# A helical minibinder against an IS110 family transposase

The binder covers a mostly helical patch in the C-terminal part of the target, an IS110 family transposase from Bacteroidota. The surface mixes small nonpolar side chains with polar ones, and the end of the chain lies alongside it.

Target sequence: MINWLKEIDLSLSLRLTLNGLLEDYERLAEKKKCITKQITELSRTSRYEQDVKLLRSVPGIGLVIAMAFLTELENMNRFKTFDQLCSFIGFVPSTKSSGEKESVGEITSRAQVILRPLLIEASWIAVQKDPALACRYAELCHKGLMPNKAIIRIAKKLLRRIRFVLKNKELYKLEVV

Starting binder, 63 residues: DRERLRRRAAVLLRQVRRTKDPKQKARLYRILLFVQARAGEYEAMARVAREYARFLAEVRRAQ

Structure prediction before any mutation:
Amino acid sequence: MINWLKEIDLSLSLRLTLNGLLEDYERLAEKKKCITKQITELSRTSRYEQDVKLLRSVPGIGLVIAMAFLTELENMNRFKTFDQLCSFIGFVPSTKSSGEKESVGEITSRAQVILRPLLIEASWIAVQKDPALACRYAELCHKGLMPNKAIIRIAKKLLRRIRFVLKNKELYKLEVV
Amino acid sequence: DRERLRRRAAVLLRQVRRTKDPKQKARLYRILLFVQARAGEYEAMARVAREYARFLAEVRRAQ
Repeated sequence: MINWLKEIDLSLSLRLTLNGLLEDYERLAEKKKCITKQITELSRTSRYEQDVKLLRSVPGIGLVIAMAFLTELENMNRFKTFDQLCSFIGFVPSTKSSGEKESVGEITSRAQVILRPLLIEASWIAVQKDPALACRYAELCHKGLMPNKAIIRIAKKLLRRIRFVLKNKELYKLEVV
Repeated sequence: DRERLRRRAAVLLRQVRRTKDPKQKARLYRILLFVQARAGEYEAMARVAREYARFLAEVRRAQ
């Protein structure tokens, strides 16, 4: 696709503009490669190595998501309850009968900006890999819940699993039958 | 478009049931679940997910 853009016949003015955009794309791609390398090196340090291994055992959690959680949460023990962790991430607590809507204007923490989208992305992957989560997602949608709301329910389950593996220092095991 | 996905899901379901190799069968289950979700076949998806979970449990016991 990008090679096709380099080859199409354009006016000089359009060619200069397109070349500028292609250069920006290539620069950002190289920066991403460099940042990924830095994340990889940090993940191998004694501070993160064990917890990265634990988090990556959870279906849907890769290296980038694991490191984002560890750097943004710092210490999982700071959250005495799961509801405290949910509030920190920007999910509605389990005692949701408040009836209040989530709003974009209430997203104020860096963790909510970074971790919430990553956790939702991880949840879409986890539904494909973990049959218990696939079943739960399908049941919610069958009852009429919109996919975007159903995936938030899955994201809360995934967050509970993240908390569990980090607090107990145990590799995640898929639920059996 | 959803009709096309439903036909693909039906083909995949038959393929899953004929497949003997555990690794290939697991991969086909995951593809089937993905297609069922896109097709909006959530009742069928839930049934297949439970079948897949039972299959994985059987593979572990056979080891």

The binder's third helix makes most of the initial contacts. At one end of the patch, its Y52, A53 and L56 gather around the target's P131. In the middle, M45 and A49 cover the target surface around A134, and R50 forms a salt bridge with the target's E139. At the far end, Y42 and E43 meet the target's H142. From the second helix, F34 reaches the target's Q128.

All structures here are computed, and every change in binding reflects how a prediction model rates the interface, with nothing measured. Each variant is compared with its parent, the best design up to that point.

## Around the target's P131 and C-terminal tail

The first variant combines Y52F and A53L, and predicted affinity increases. Binder residue 52 still rests on the target's P131, now without its hydroxyl, while the longer L53 reaches the target's A132 as well as P131. The binder's R30 also gains a hydrogen bond to the backbone of the target's K129. More nonpolar surface around a proline makes chemical sense, but this variant cannot divide the credit. Both edits are carried forward.

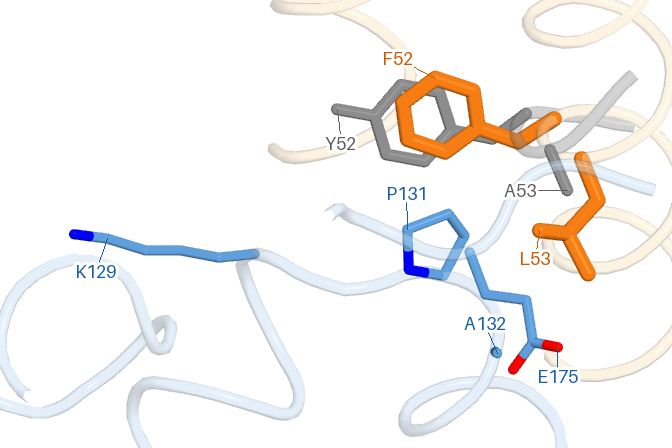
Y52F and A53L near the target's K129, P131, A132 and E175, with old side chains in gray, new ones in orange and target residues in blue. The close-ups each come from a single predicted structure, whose polar contacts are dashed; the text counts only contacts that most of the models share.

R60L brings a large predicted loss. In the parent, R60 only grazes the target's V176, and with leucine there the model cannot place the binder reliably. So faint a contact does not explain the result. The parent keeps R60.

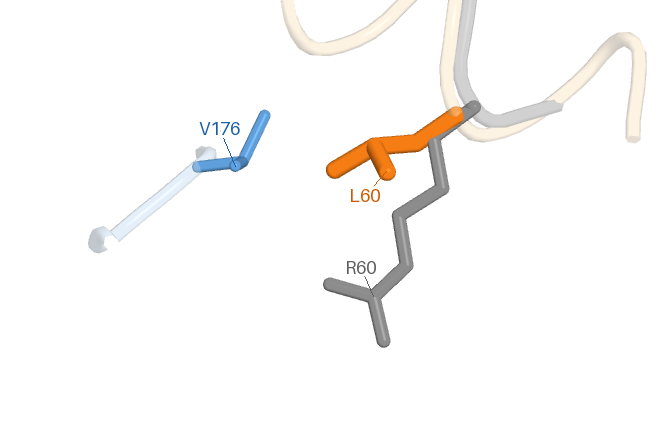
R60L beside the target's V176, with the variant laid onto the parent's pose.

With L53S, the binder is predicted to bind more tightly. Serine gives up the leucine's contact with the target's A132 but stays against P131, and it now touches V177 and hydrogen bonds to its backbone. The binder's R50 also meets V177, while the R30 hydrogen bond disappears. A small polar side chain seems to let the target's tail settle close and give its backbone a partner. This variant becomes the parent.

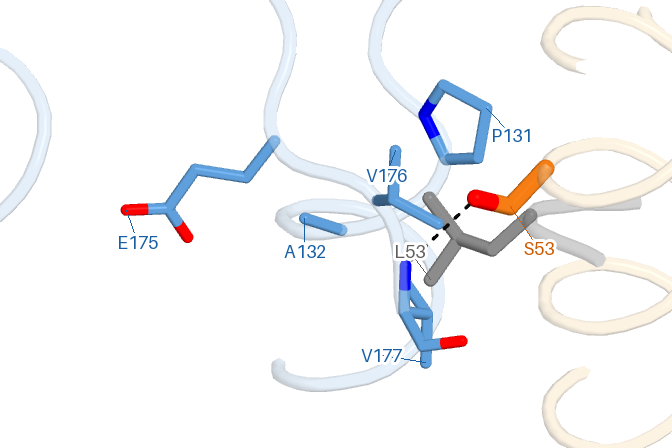
L53S with the target's P131, A132 and tail residues E175, V176 and V177.

F52Y restores the original tyrosine, and predicted affinity is lower. Either ring lies against the target's P131, and the variant also picks up a contact between the binder's F34 and the target's Q128, so lost packing is not an evident cause. The hydroxyl may be costly to shield from water without a partner. Phenylalanine stays.

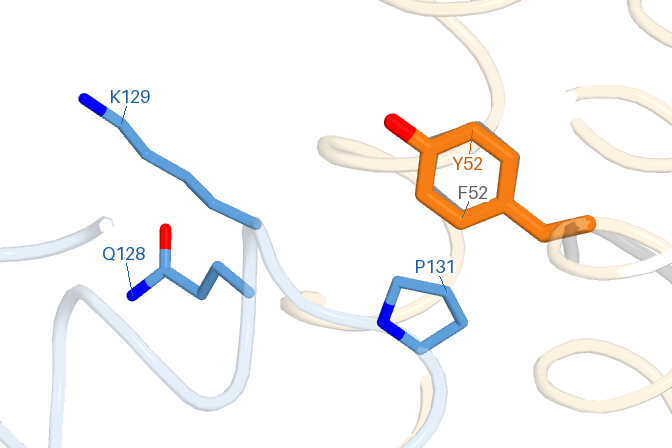
F52Y near the target's Q128, K129 and P131.

## Along the target helix from A134 to H142

Y42I with E43L makes the binder far less likely to bind, by the model. In the parent, Y42 lies across the target's A138, C141 and H142, and E43 also leans on H142. The variant has no dependable pose. Replacing a broad ring and a polar neighbor with branched aliphatic groups may spoil the fit at this end, though either edit could be responsible. Neither is kept.

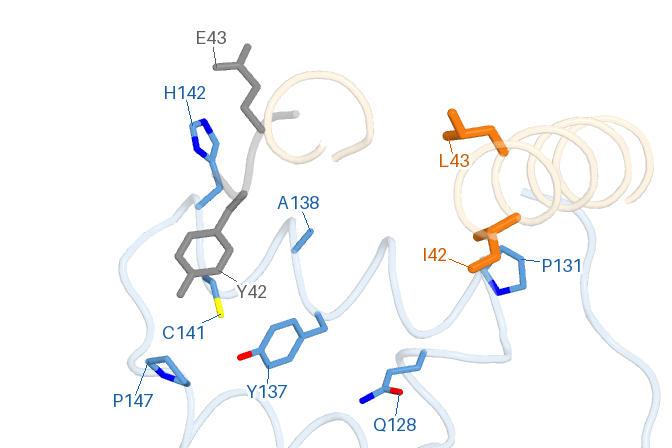
Y42I and E43L, laid onto the parent's pose, near the target's Y137, A138, C141 and H142.

A49S paired with S53Y gives a steep drop in predicted affinity. The parent's A49 sits against the target's A134 and C135, and S53 holds the V177 backbone, whereas the variant finds no convincing placement. Serine would put a hydroxyl into a nonpolar contact, and tyrosine could crowd the target's tail. The two effects cannot be separated, and the parent stands.

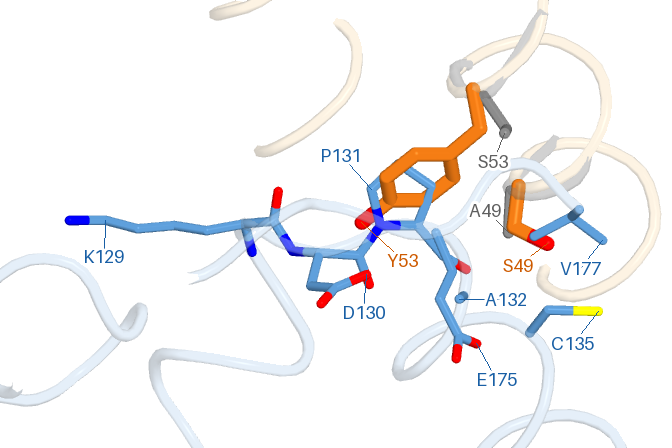
A49S and S53Y, laid onto the parent's pose, near the target's P131, A132, C135 and V177.

E43Q leaves predicted affinity essentially unchanged. Glutamine rests against the target's H142 as glutamate did, and the binder's F34 picks up the target's Q128. The negative charge therefore appears dispensable, but removing it earns nothing here, and the edit is not adopted.

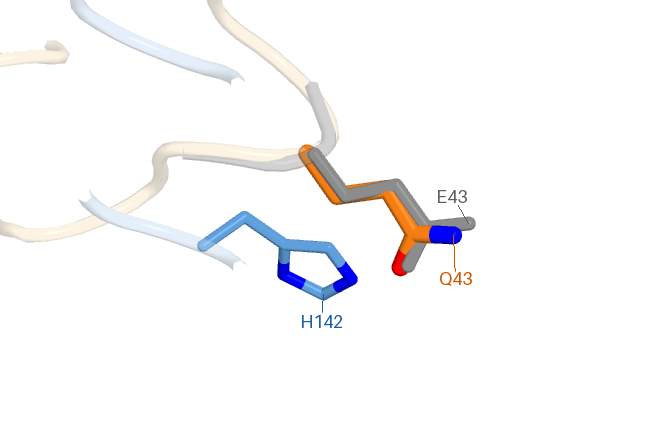
E43Q beside the target's H142.

Y42H is predicted to bind much more weakly. Histidine still touches the target's A138, C141 and H142, and the contact between F34 and Q128 appears again, so the contacts do not account for the loss. A smaller, more polar ring may cover the surface less well in this parent. Y42 is retained.

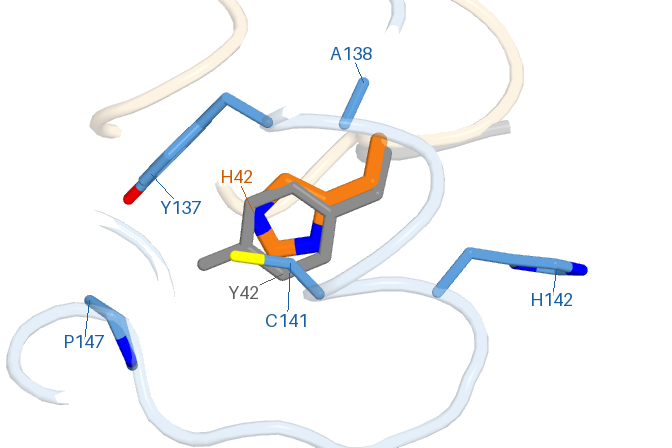
Y42H with the target's Y137, A138, C141, H142 and P147.

E43Q together with A46L yields a predicted gain. Where A46 only brushed the target's C135 and A138, leucine packs against both and extends to E139. Q43 now hydrogen bonds to the target's H142, and F34 meets Q128, although the binder's A49 loosens from A134 and C135, and R50 from V177. Since E43Q alone was neutral in the same parent, the gain points to the leucine, which probably fills spare room over the target helix and may help position the glutamine. Both edits pass into the new parent.

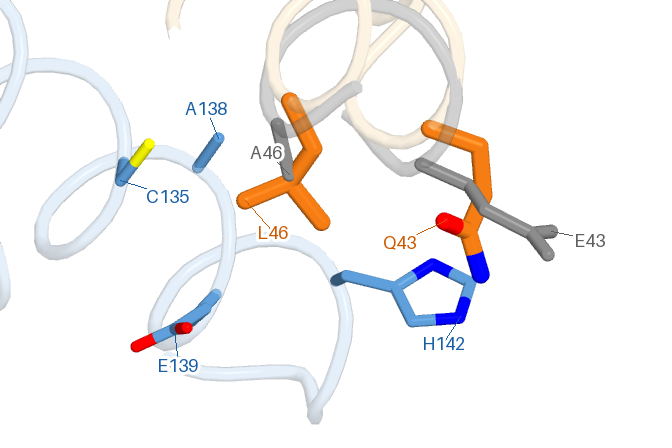
E43Q and A46L against the target's C135, A138, E139 and H142.

Predicted affinity decreases sharply with R50L. The parent's arginine is only loosely in touch with the target's C135, E139 and V177. Leucine packs more closely on C135 and V177, and the binder's A49 regains A134, yet the design fares worse. One possible reason is the loss of positive charge near the acidic E139, even though this parent has no steady salt bridge there. R50 stays.

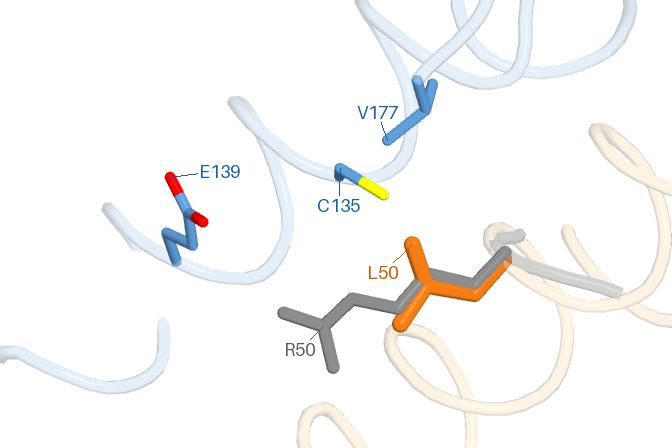
R50L among the target's C135, E139 and V177.

## The binder's second helix

L33F with A37I results in a predicted loss. Both original side chains merely skim the target. In the variant, F33 packs against the target's Q128 and A134, I37 meets Y137, and the binder's A49 returns to A134 and C135. The added contacts leave the decline unexplained, though the extra bulk might disturb how the helices seat. The pair is dropped.

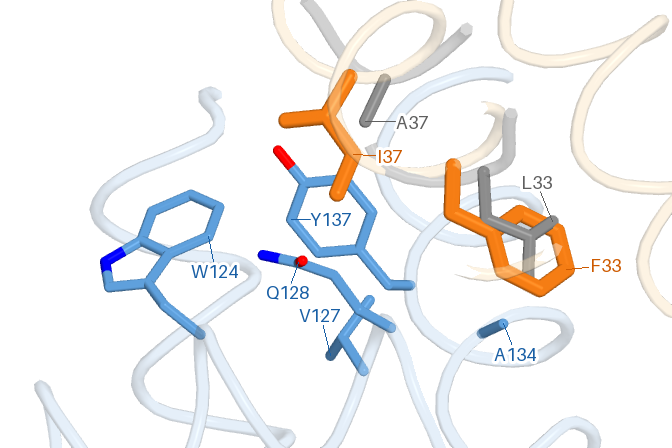
L33F and A37I facing the target's W124, V127, Q128, A134 and Y137.

K23R makes no real difference to predicted binding. Neither side chain has a lasting contact with the target, and the positive charge is conserved. The parent keeps its lysine.

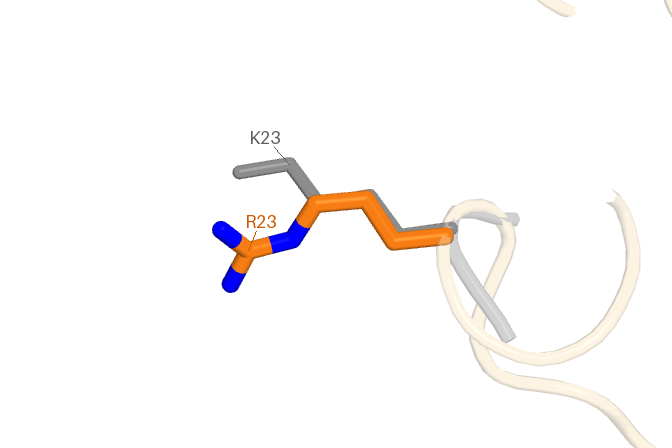
K23R, with no target residue near enough to be drawn.

For Q36L, predicted affinity again stays about level. This binder position makes no persistent contact with the target as either residue, so the added hydrophobic surface has nothing there to cover. Q36 remains.

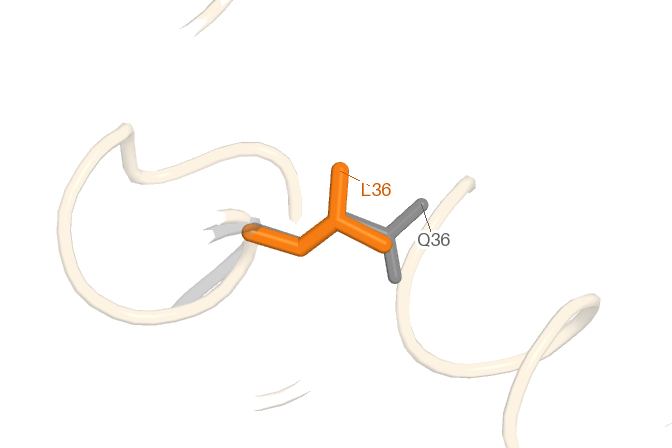
Q36L, with no target residue within drawing range.

## Both ends and the middle of the patch

The variant carrying Y42W and L56V has far lower predicted affinity. Tryptophan keeps the target's C141 and H142 and reaches Y137 and P147, but it leaves A138, and the hydrogen bond from the binder's Q43 to H142 is lost. At the other end, V56 only grazes the target's P131 and L174, where leucine sat firmly on P131. Renewed A49 contacts and a salt bridge from R50 to E139 do not compensate. Either the repositioned ring or the shortened side chain could be the cause, and neither edit is kept.

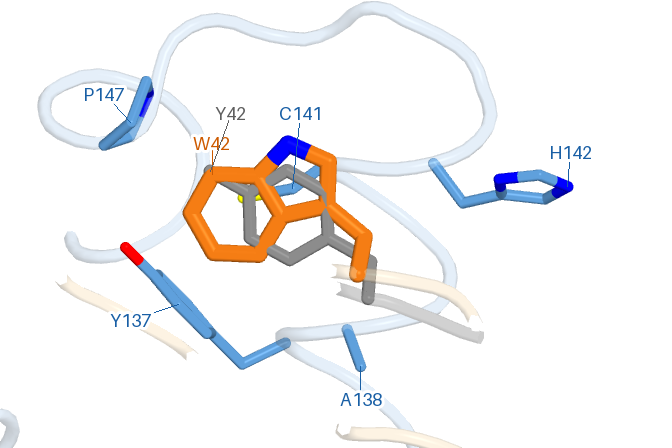
Y42W with the target's Y137, A138, C141, H142 and P147.

R30G combined with Y42H is about as likely to bind as the parent, by the model. Glycine gives up the arginine's packing on the target's Q128 and K129, keeping only a faint touch on Q128. H42 holds A138 and C141 but loses H142, while the binder's F34 gains the target's W124 and A49 regains C135. Y42H alone was very costly earlier, so its effect evidently depends on context. The tolerance could come from G30 or from the Q43 and L46 now in the parent, which remains unchanged.

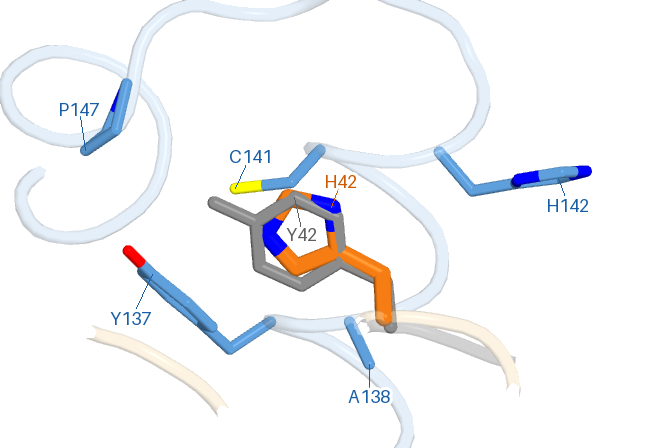
Y42H in the variant that also carries R30G, near the target's Y137, A138, C141, H142 and P147.

A49I plus R50K causes a large predicted loss. In the parent, A49 lies lightly against the target's P131, A134 and C135, and R50 near C135, E139 and V177. The variant has no trustworthy pose. Isoleucine may be too bulky for the gap between the helices, and lysine keeps the charge but lacks arginine's reach and flat guanidinium group. Their shares are unknown, and both are discarded.

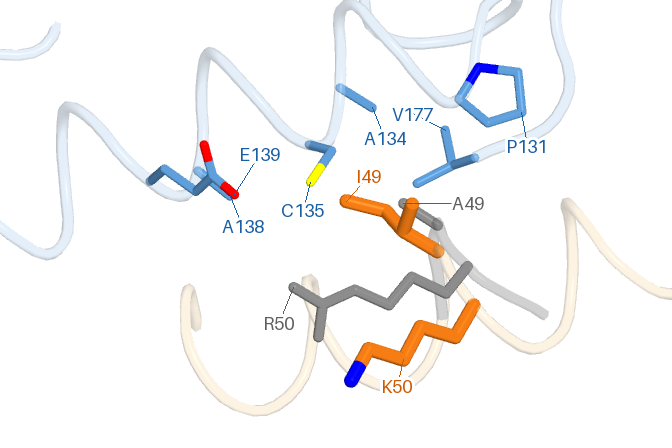
A49I and R50K near the target's P131, A134, C135, A138, E139 and V177.

With Y42D and S53Y, the binder is predicted to bind far more weakly. The model no longer settles on a pose, so the new side chains have no contacts to interpret. Aspartate would put a short, charged group where the ring covered the target's A138, C141 and H142, and tyrosine would replace the serine bonded to V177. Either could be damaging, and the parent is kept.

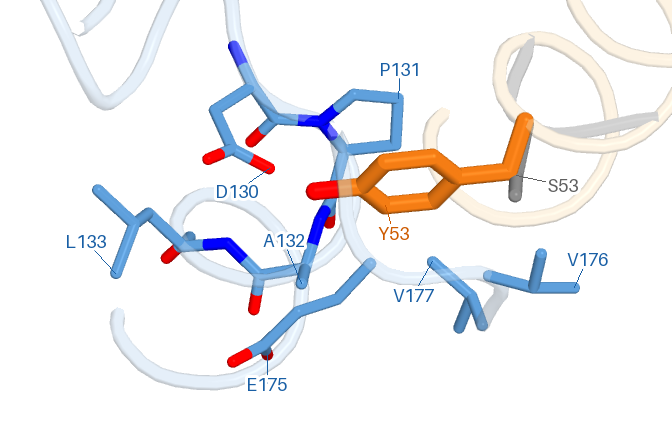
S53Y, laid onto the parent's pose, near the target's P131, A132, E175, V176 and V177.

## The assembled interface

The best design overall is the variant that introduced E43Q and A46L. It differs from the start by those edits, Y52F and A53S. Its predicted affinity is far higher than that of the starting binder, and its interface is modelled with confidence.

Final binder: DRERLRRRAAVLLRQVRRTKDPKQKARLYRILLFVQARAGEYQAMLRVAREFSRFLAEVRRAQ

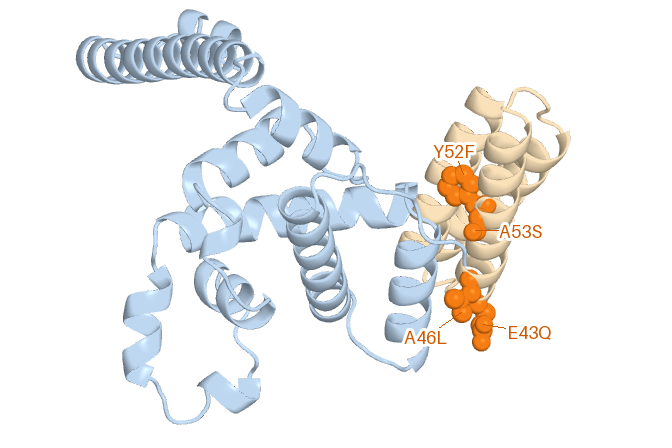
The final complex, with the target in pale blue, the binder in pale orange and the side chains that differ from the start as orange spheres.

The predictions favor a binder that lays one helix along the target from P131 to H142. Around P131, they favor phenylalanine over tyrosine at binder position 52, with L56 beside it and a small serine at 53 that hydrogen bonds to the V177 backbone. In the middle, M45 and L46 supply nonpolar cover for the target surface around A134, C135, Y137 and A138. At the far end, tyrosine is the best-supported choice at 42, with Q43 as a polar partner for H142. R30 and F34 add contacts at the target's Q128, though R30 can go in at least one context.

The predictions also favor keeping R50 and R60, despite their light contacts, and argue against leucine at either. Enlarging 33 and 37 together, replacing A49, putting tyrosine at 53, and changing 42 to an aliphatic, acidic or larger residue all look risky, though these were tested only in pairs. On this surface, extra hydrophobic contact does not reliably raise predicted affinity, and the model favors it in particular places, such as over C135 and A138.